Scientist: The target is a heavy-metal-associated domain-containing protein from Solimonas, possibly just one domain of it: MSATDYRYHLPDLHCESCERAVRRRLAREPQVESVDVDLAGRQIVVHGRAPGLDAALRAALQSAGFQPQPGAPGDA

The starting nanobody, numbered sequentially like the target, is: QVQLQESGGGLVQAGGSLRLSCAASGNLSSLELMGWYRQAPGKEREFVAAIHGSGSTNYADSVKGRFTISRDNAKNTVYLQMNSLKPEDTAVYYCASILDDYWGQGTQVTVSS

Structure prediction before any mutation:
């Protein structure tokens, strides 16, 4: 279900090393299925297994050194 | 392998300042994203600040305006300047190489009221 997608803007997502850090941190979250990264737009979409993950995902991204902002509204 | 050694912790009165240092050695590519974390007794480890290779910095809301992260690339050292310290800042502070998930042994900061 795409209703469990979480979109974030990461202003500091400047480089491929930053993208790797985000992917590695989120890969440790058991409720994350996959992550799409738009490096040029500095945005990510997290495809989750459950609703209500926003707080946990924001905490995970912050622990990786980023400050997650609300992502652009999806094209859905 | 990266080696991280923290220093600069100690006991300080509320309102005071401390500067933590983290000397890094080893594979320099792993130093592109460095950060400080802290863990108070009975609490989960929490993010404090990070500095990217670009020079961009990020801070937890609880420390914004009081703490400053910086780095000296000639010395491979990351600093955390902590001003206006509060008792709730009391914790073990850890330096981390975020890309390699490496952590130092920690340095105790105690802020007395």
């Amino acid at each position: 279900m795409s209703a469990t997608d979480y979109r974030y803007h990461l202003p500091d997502l400047h480089c491929e090393s930053c993208e790797r850090a985000v992917r590695r941190r989120l890969a440790r979250e058991p409720q994350v299925e996959s992550v799409d990264v738009d490096l040029a737009g500095r945005q990510i979409v997290v495809h989750g297994r459950a609703p209500g993950l926003d707080a946990a995902l924001r905490a995970a991204l912050q622990s990786a050194g980023f400050q997650p902002q609300p992502g652009a509204p999806g094209d859905a | 392998q990266v080696q991280l050694q923290e220093s600069g912790g100690g006991l300080v009165q509320a309102g005071g300042s401390l500067r933590l240092s983290c000397a890094a050695s080893g594979n320099l590519s792993s130093l592109e994203l460095m950060g400080w974390y802290r863990q108070a007794p009975g609490k989960e480890r929490e993010f404090v600040a990070a500095i990217h290779g670009s020079g961009s910095t990020n801070y937890a809301d609880s420390v914004k305006g009081r703490f400053t992260i910086s780095r000296d690339n000639a010395k491979n050292t990351v600093y955390l300047q902590m001003n206006s310290l509060k008792p709730e800042d009391t914790a073990v502070y850890y330096c981390a190489s975020i890309l390699d998930d490496y952590w130092g042994q920690g340095t105790q900061v105690t802020v007395s009221s």

All structures and binding outcomes here are computed rather than measured.

The first trial is L99V in the binder's CDR3. L99 rests against the target's S17 and A21, and its backbone hydrogen-bonds to R24. Is predicted binding gained or reduced?

Colleague: Gained, so this becomes the template, the design we build on. Valine gives up A21 but keeps S17 and the bond to R24, while binder N58 picks up target F66. A shorter side chain may sit more comfortably against this helix.

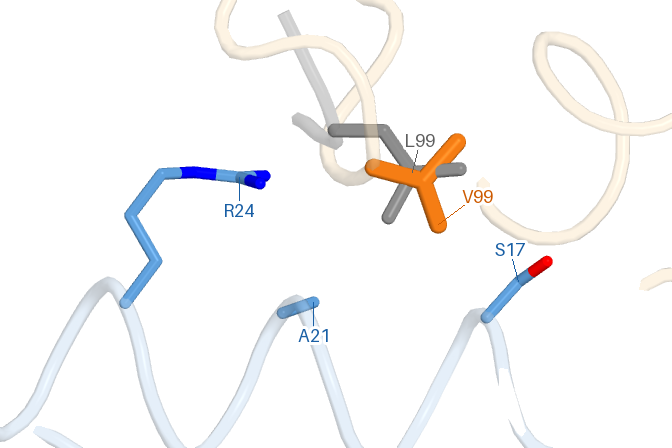
L99V with target S17, A21 and R24, showing the old side chain in gray, the new in orange and the target's residues in blue. The close-ups each come from a single predicted structure, whose polar contacts are dashed; the text counts only contacts that most of the models share.

Scientist: G53, in CDR2, has no lasting contact with the target. Suppose G53S were present. Would we expect a poorer binder?

Colleague: Yes, a poorer one. Serine finds no partner either, and neighboring H52 trades the target's D12, G65 and F66 for H14. Glycine probably permits a loop shape that holds H52 in place.

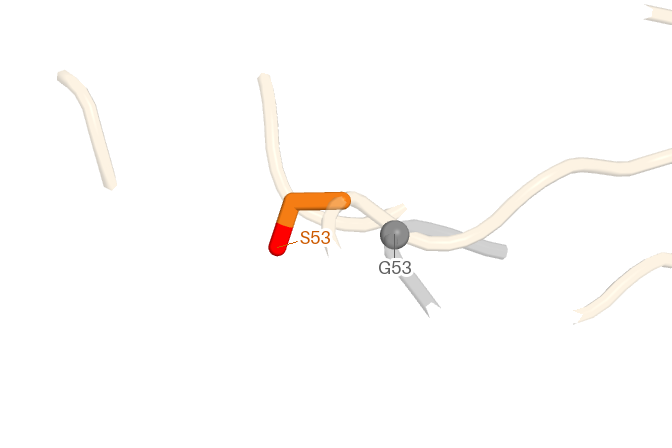
G53S, with no target residue near enough to draw.

Scientist: S29, in CDR1, also lacks a steady partner. Say whether S29M hurts or helps predicted binding.

Colleague: Neither, so the template stays. Methionine only grazes the target's S17, apparently too lightly to matter.

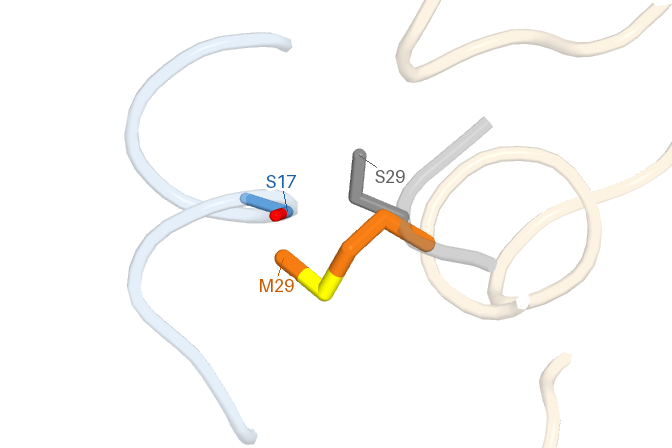
S29M with target S17.

Scientist: D100, in CDR3, just brushes the target's R24. Relative to the template, would D100R be expected to raise or lower binding?

Colleague: Lower it sharply, most likely. No reliable bound arrangement emerges, so the contacts can't tell us why. Repulsion is plausible, since a positive charge replaces a negative one near the target's R20 and R24.

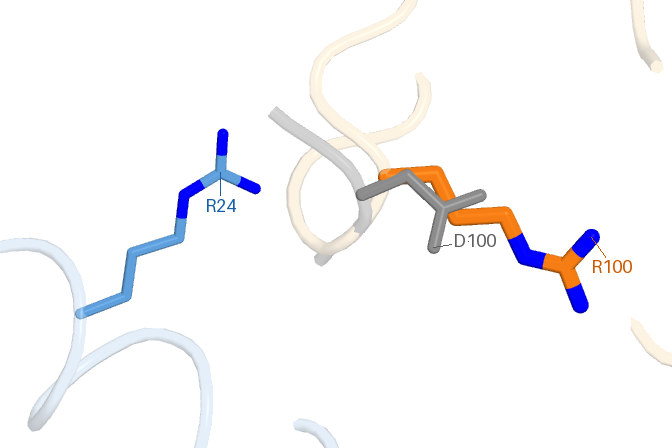
D100R with target R24.

Scientist: L33, in CDR1, leans on the target's F66. Does L33Y make this a better binder in the predictions?

Colleague: No, a far worse one, with no trustworthy placement on the target. A rigid ring with a hydroxyl may not fit where leucine does.

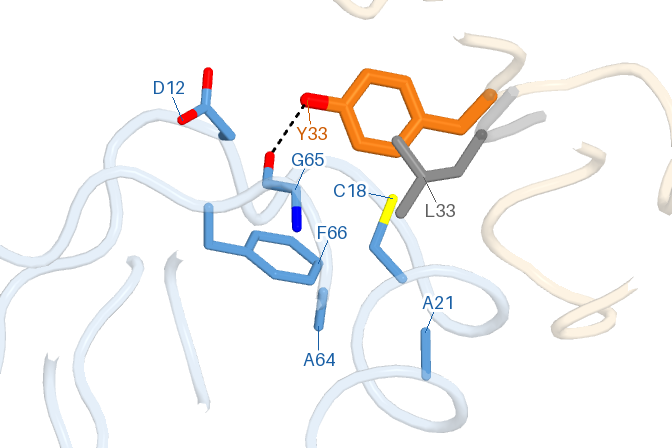
L33Y with target C18, A21, A64 and F66 among the surrounding residues.

Scientist: L33F replaces that same leucine beside target F66 with a ring lacking the hydroxyl. True or false: it strengthens predicted binding.

Colleague: False; binding gets weaker, though less drastically than with tyrosine. The placement is again uncertain, but the hydroxyl seems unlikely to be the whole problem.

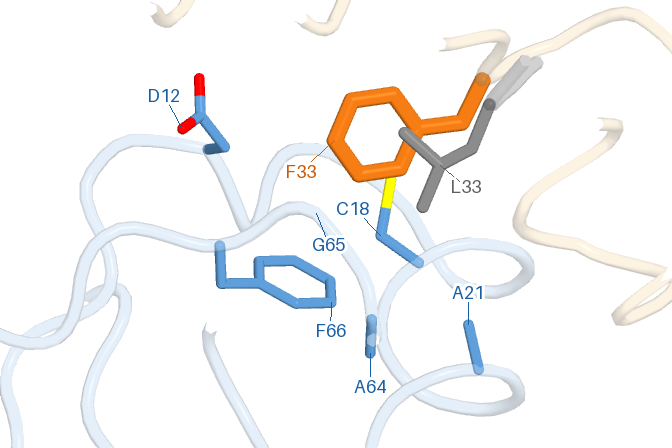
L33F with target C18, A21, A64 and F66 among the surrounding residues.

Scientist: D101, in CDR3, lies against the target's R24 and forms a salt bridge with R28. Is predicted binding gained or reduced with D101T?

Colleague: Reduced. Threonine hydrogen-bonds to R24, but the salt bridge is gone. A neutral hydroxyl is probably a poor substitute for a negative charge among these arginines.

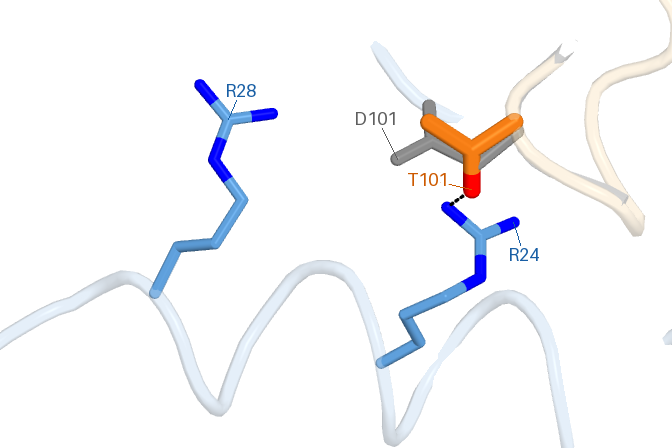
D101T with target R24 and R28.

Scientist: The template's V99 touches target S17 and bonds to R24 through its backbone. Suppose V99M were present. Would the modelled binder become poorer?

Colleague: Yes, much poorer. It has no dependable bound position, so crowding is only an inference, but both methionine and leucine trail the shorter valine here.

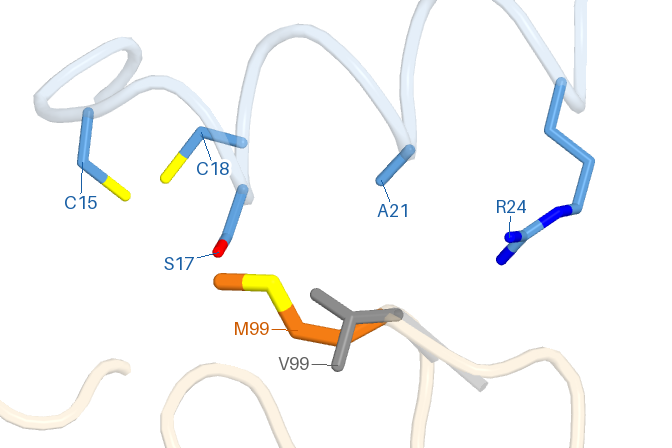
V99M with target C15, S17, C18, A21 and R24.

Scientist: This trial combines S54H and V99A. S54, in CDR2, skims the target's H14, while V99 still meets S17 and R24. Say whether the pair hurts or helps predicted binding.

Colleague: It helps, and both mutations enter the template. H54 settles against target D12 and H14, and A99 keeps valine's contacts. Binder S29 gains a backbone hydrogen bond to S17, and D100 a salt bridge with R20, although binder F47 and Y59 let go of target Q62. Histidine's reach and alanine's compactness could each contribute, but neither is tested alone.

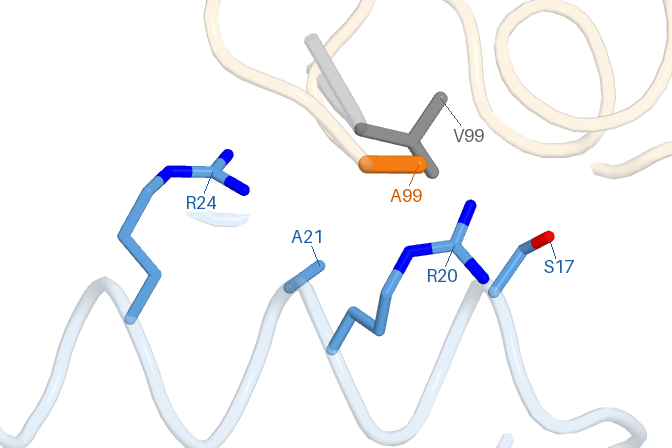
V99A with target S17, R20, A21 and R24.

Scientist: H52, in CDR2, contacts the target's D12 and F66 and hydrogen-bonds to the G65 backbone. Would H52F be expected to raise or lower binding relative to this template?

Colleague: Raise it, most likely, and it is carried forward. Phenylalanine keeps D12 and F66 and adds C18. The hydrogen bond disappears, and binder N58 no longer presses against G65 or Q67, so nonpolar contact with C18 and F66 seems to outweigh those losses.

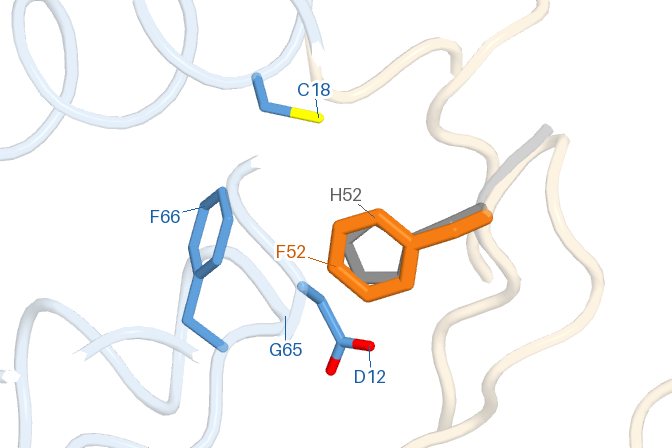
H52F with target D12, C18, G65 and F66.

Scientist: In the current template, D101 rests on target R24 without a steady bridge to R28. Does D101F improve the binder's predicted grip?

Colleague: No, it makes it far worse. The ring lies against R28 instead. Binder D100 gains a backbone hydrogen bond to R24, but binder E32 loses its contact with S17. The acid's charge may matter near the arginines even without a fixed salt bridge.

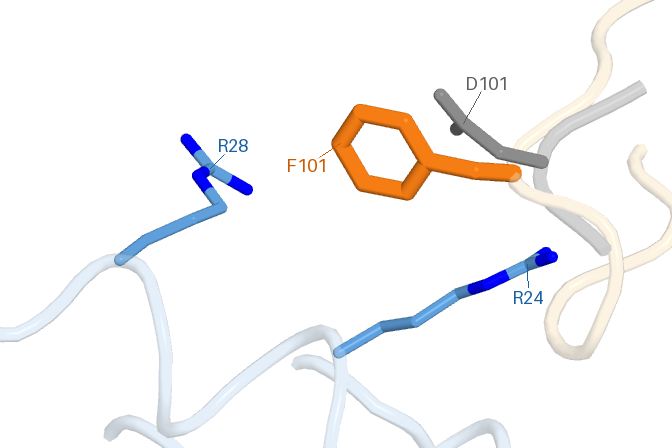
D101F with target R24 and R28.

Scientist: S29 now hydrogen-bonds to target S17 through its backbone. True or false: S29P strengthens predicted binding.

Colleague: False; binding is essentially unchanged, and the template keeps serine. The bond survives, presumably through the carbonyl since proline has no backbone NH, and binder N58 regains target Q67. The side chain here appears to matter little.

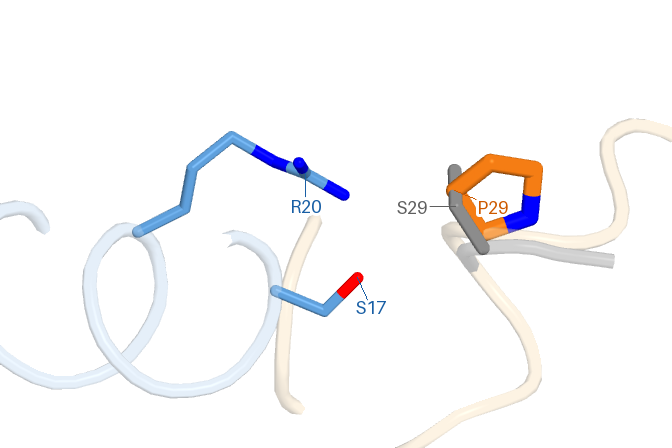
S29P with target S17 and R20.

Scientist: F52 sits against the target's D12, C18 and F66. Is computed binding gained or reduced with F52R?

Colleague: Greatly reduced. Arginine still touches D12 and F66 and hydrogen-bonds to the backbones of D12 and G65, while binder N58 adds contacts with G65 and Q67. But C18 is lost, and no salt bridge with D12 appears. Those hydrogen bonds probably can't repay tucking a charge into a spot that suits a nonpolar ring.

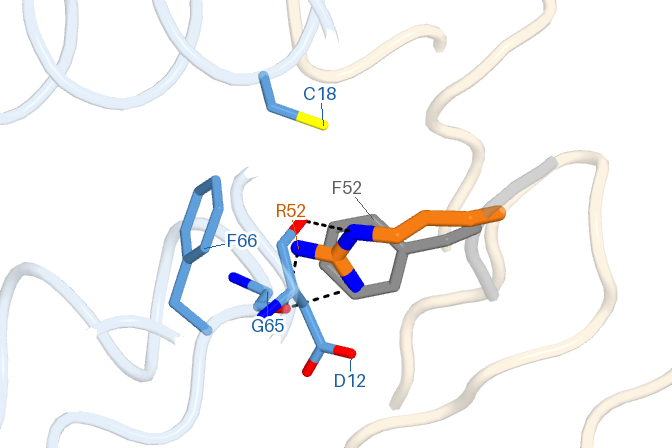
F52R with target D12, C18, G65 and F66.

Scientist: L33 still leans on target F66. Suppose L33F were present in this newer template. Would we expect a poorer binder?

Colleague: Yes, a much poorer one. The ring touches A21 as well as F66, and binder N58 reaches Q67, but binder S29 and E32 both lose target S17. The extra bulk may push CDR1 out of position, which would fit the earlier aromatic trials here.

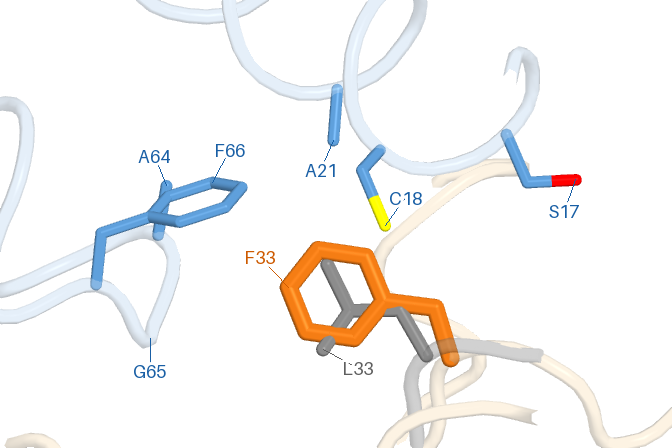
L33F with target S17, C18, A21, A64, G65 and F66.

Scientist: S30, in CDR1, makes only glancing contact with the target's R20. Say whether S30G hurts or helps predicted binding.

Colleague: It hurts. Glycine has no steady partner, and neighboring S29 loses its bond to target S17. Added flexibility may loosen the loop.

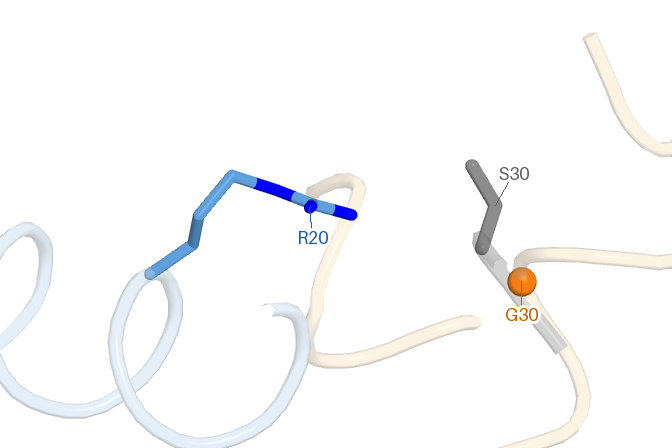
S30G with target R20.

Scientist: D100 forms a salt bridge with target R20, and D101 rests on R24. Would D100E and D101I together be expected to raise or lower binding?

Colleague: Lower it substantially, most likely. E100 bridges to R24 instead of R20, I101 still lies against R24, and binder N58 regains contact with target G65. The shifted bridge or the lost charge could be responsible; this trial can't separate them.

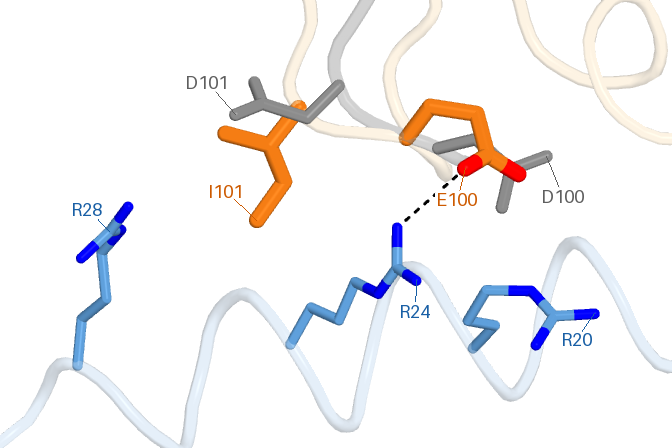
D100E and D101I with target R20, R24 and R28.

Scientist: With D101 against target R24 in the template, does D101Y make a better binder by prediction?

Colleague: No, a worse one, though the drop is smaller than with phenylalanine. Tyrosine only skims R24, R25 and R28, while binder A99 gains target A21. Like every replacement tried here, it removes a negative charge, which is the likeliest shared cost.

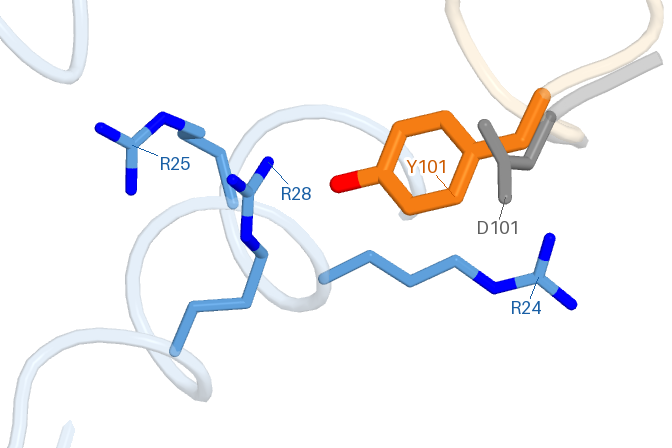
D101Y with target R24, R25 and R28.

Scientist: Which design comes out best overall?

Colleague: The one carrying H52F, S54H and L99A, the last reached by way of valine. It is predicted to bind far better than the start, with moderate confidence in the modelled interface. Its sequence is: QVQLQESGGGLVQAGGSLRLSCAASGNLSSLELMGWYRQAPGKEREFVAAIFGHGSTNYADSVKGRFTISRDNAKNTVYLQMNSLKPEDTAVYYCASIADDYWGQGTQVTVSS

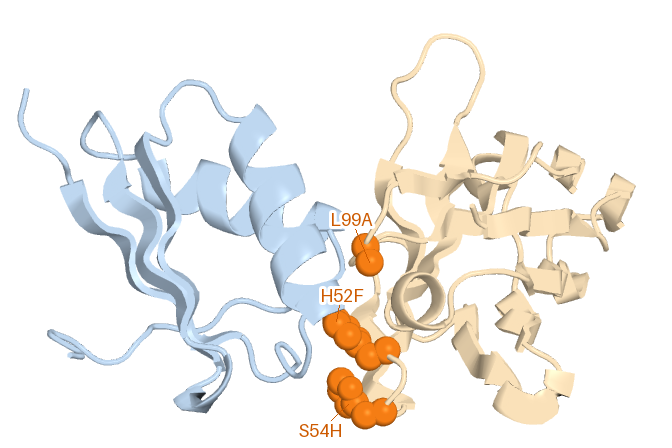
The final complex, with the target in pale blue, the binder in pale orange and side chains that differ from the start as orange spheres.

Scientist: So what does this target want from a binder?

Colleague: The predictions favor well-fitted nonpolar side chains around the target's F66: phenylalanine at binder position 52, which also reaches C18, and leucine at 33. Binder H54, S56 and N58 supply hydrogen bonds to target D12, though the benefit of H54 is seen only alongside A99. Binder Y37, F47, A50 and I98 cover the target's S63 to G65 stretch, but no trial varies them.

In CDR3, they favor a small residue at 99, beside target S17 with its backbone bonded to R24, and aspartates at 100 and 101, facing R20 and R24. G53 and S30 seem worth keeping for loop shape, while position 29 tolerates the changes tried.

They disfavor aromatic rings at 33, long side chains at 99, arginine at 52 or 100, and uncharged replacements at 101, even when such a mutation adds contacts.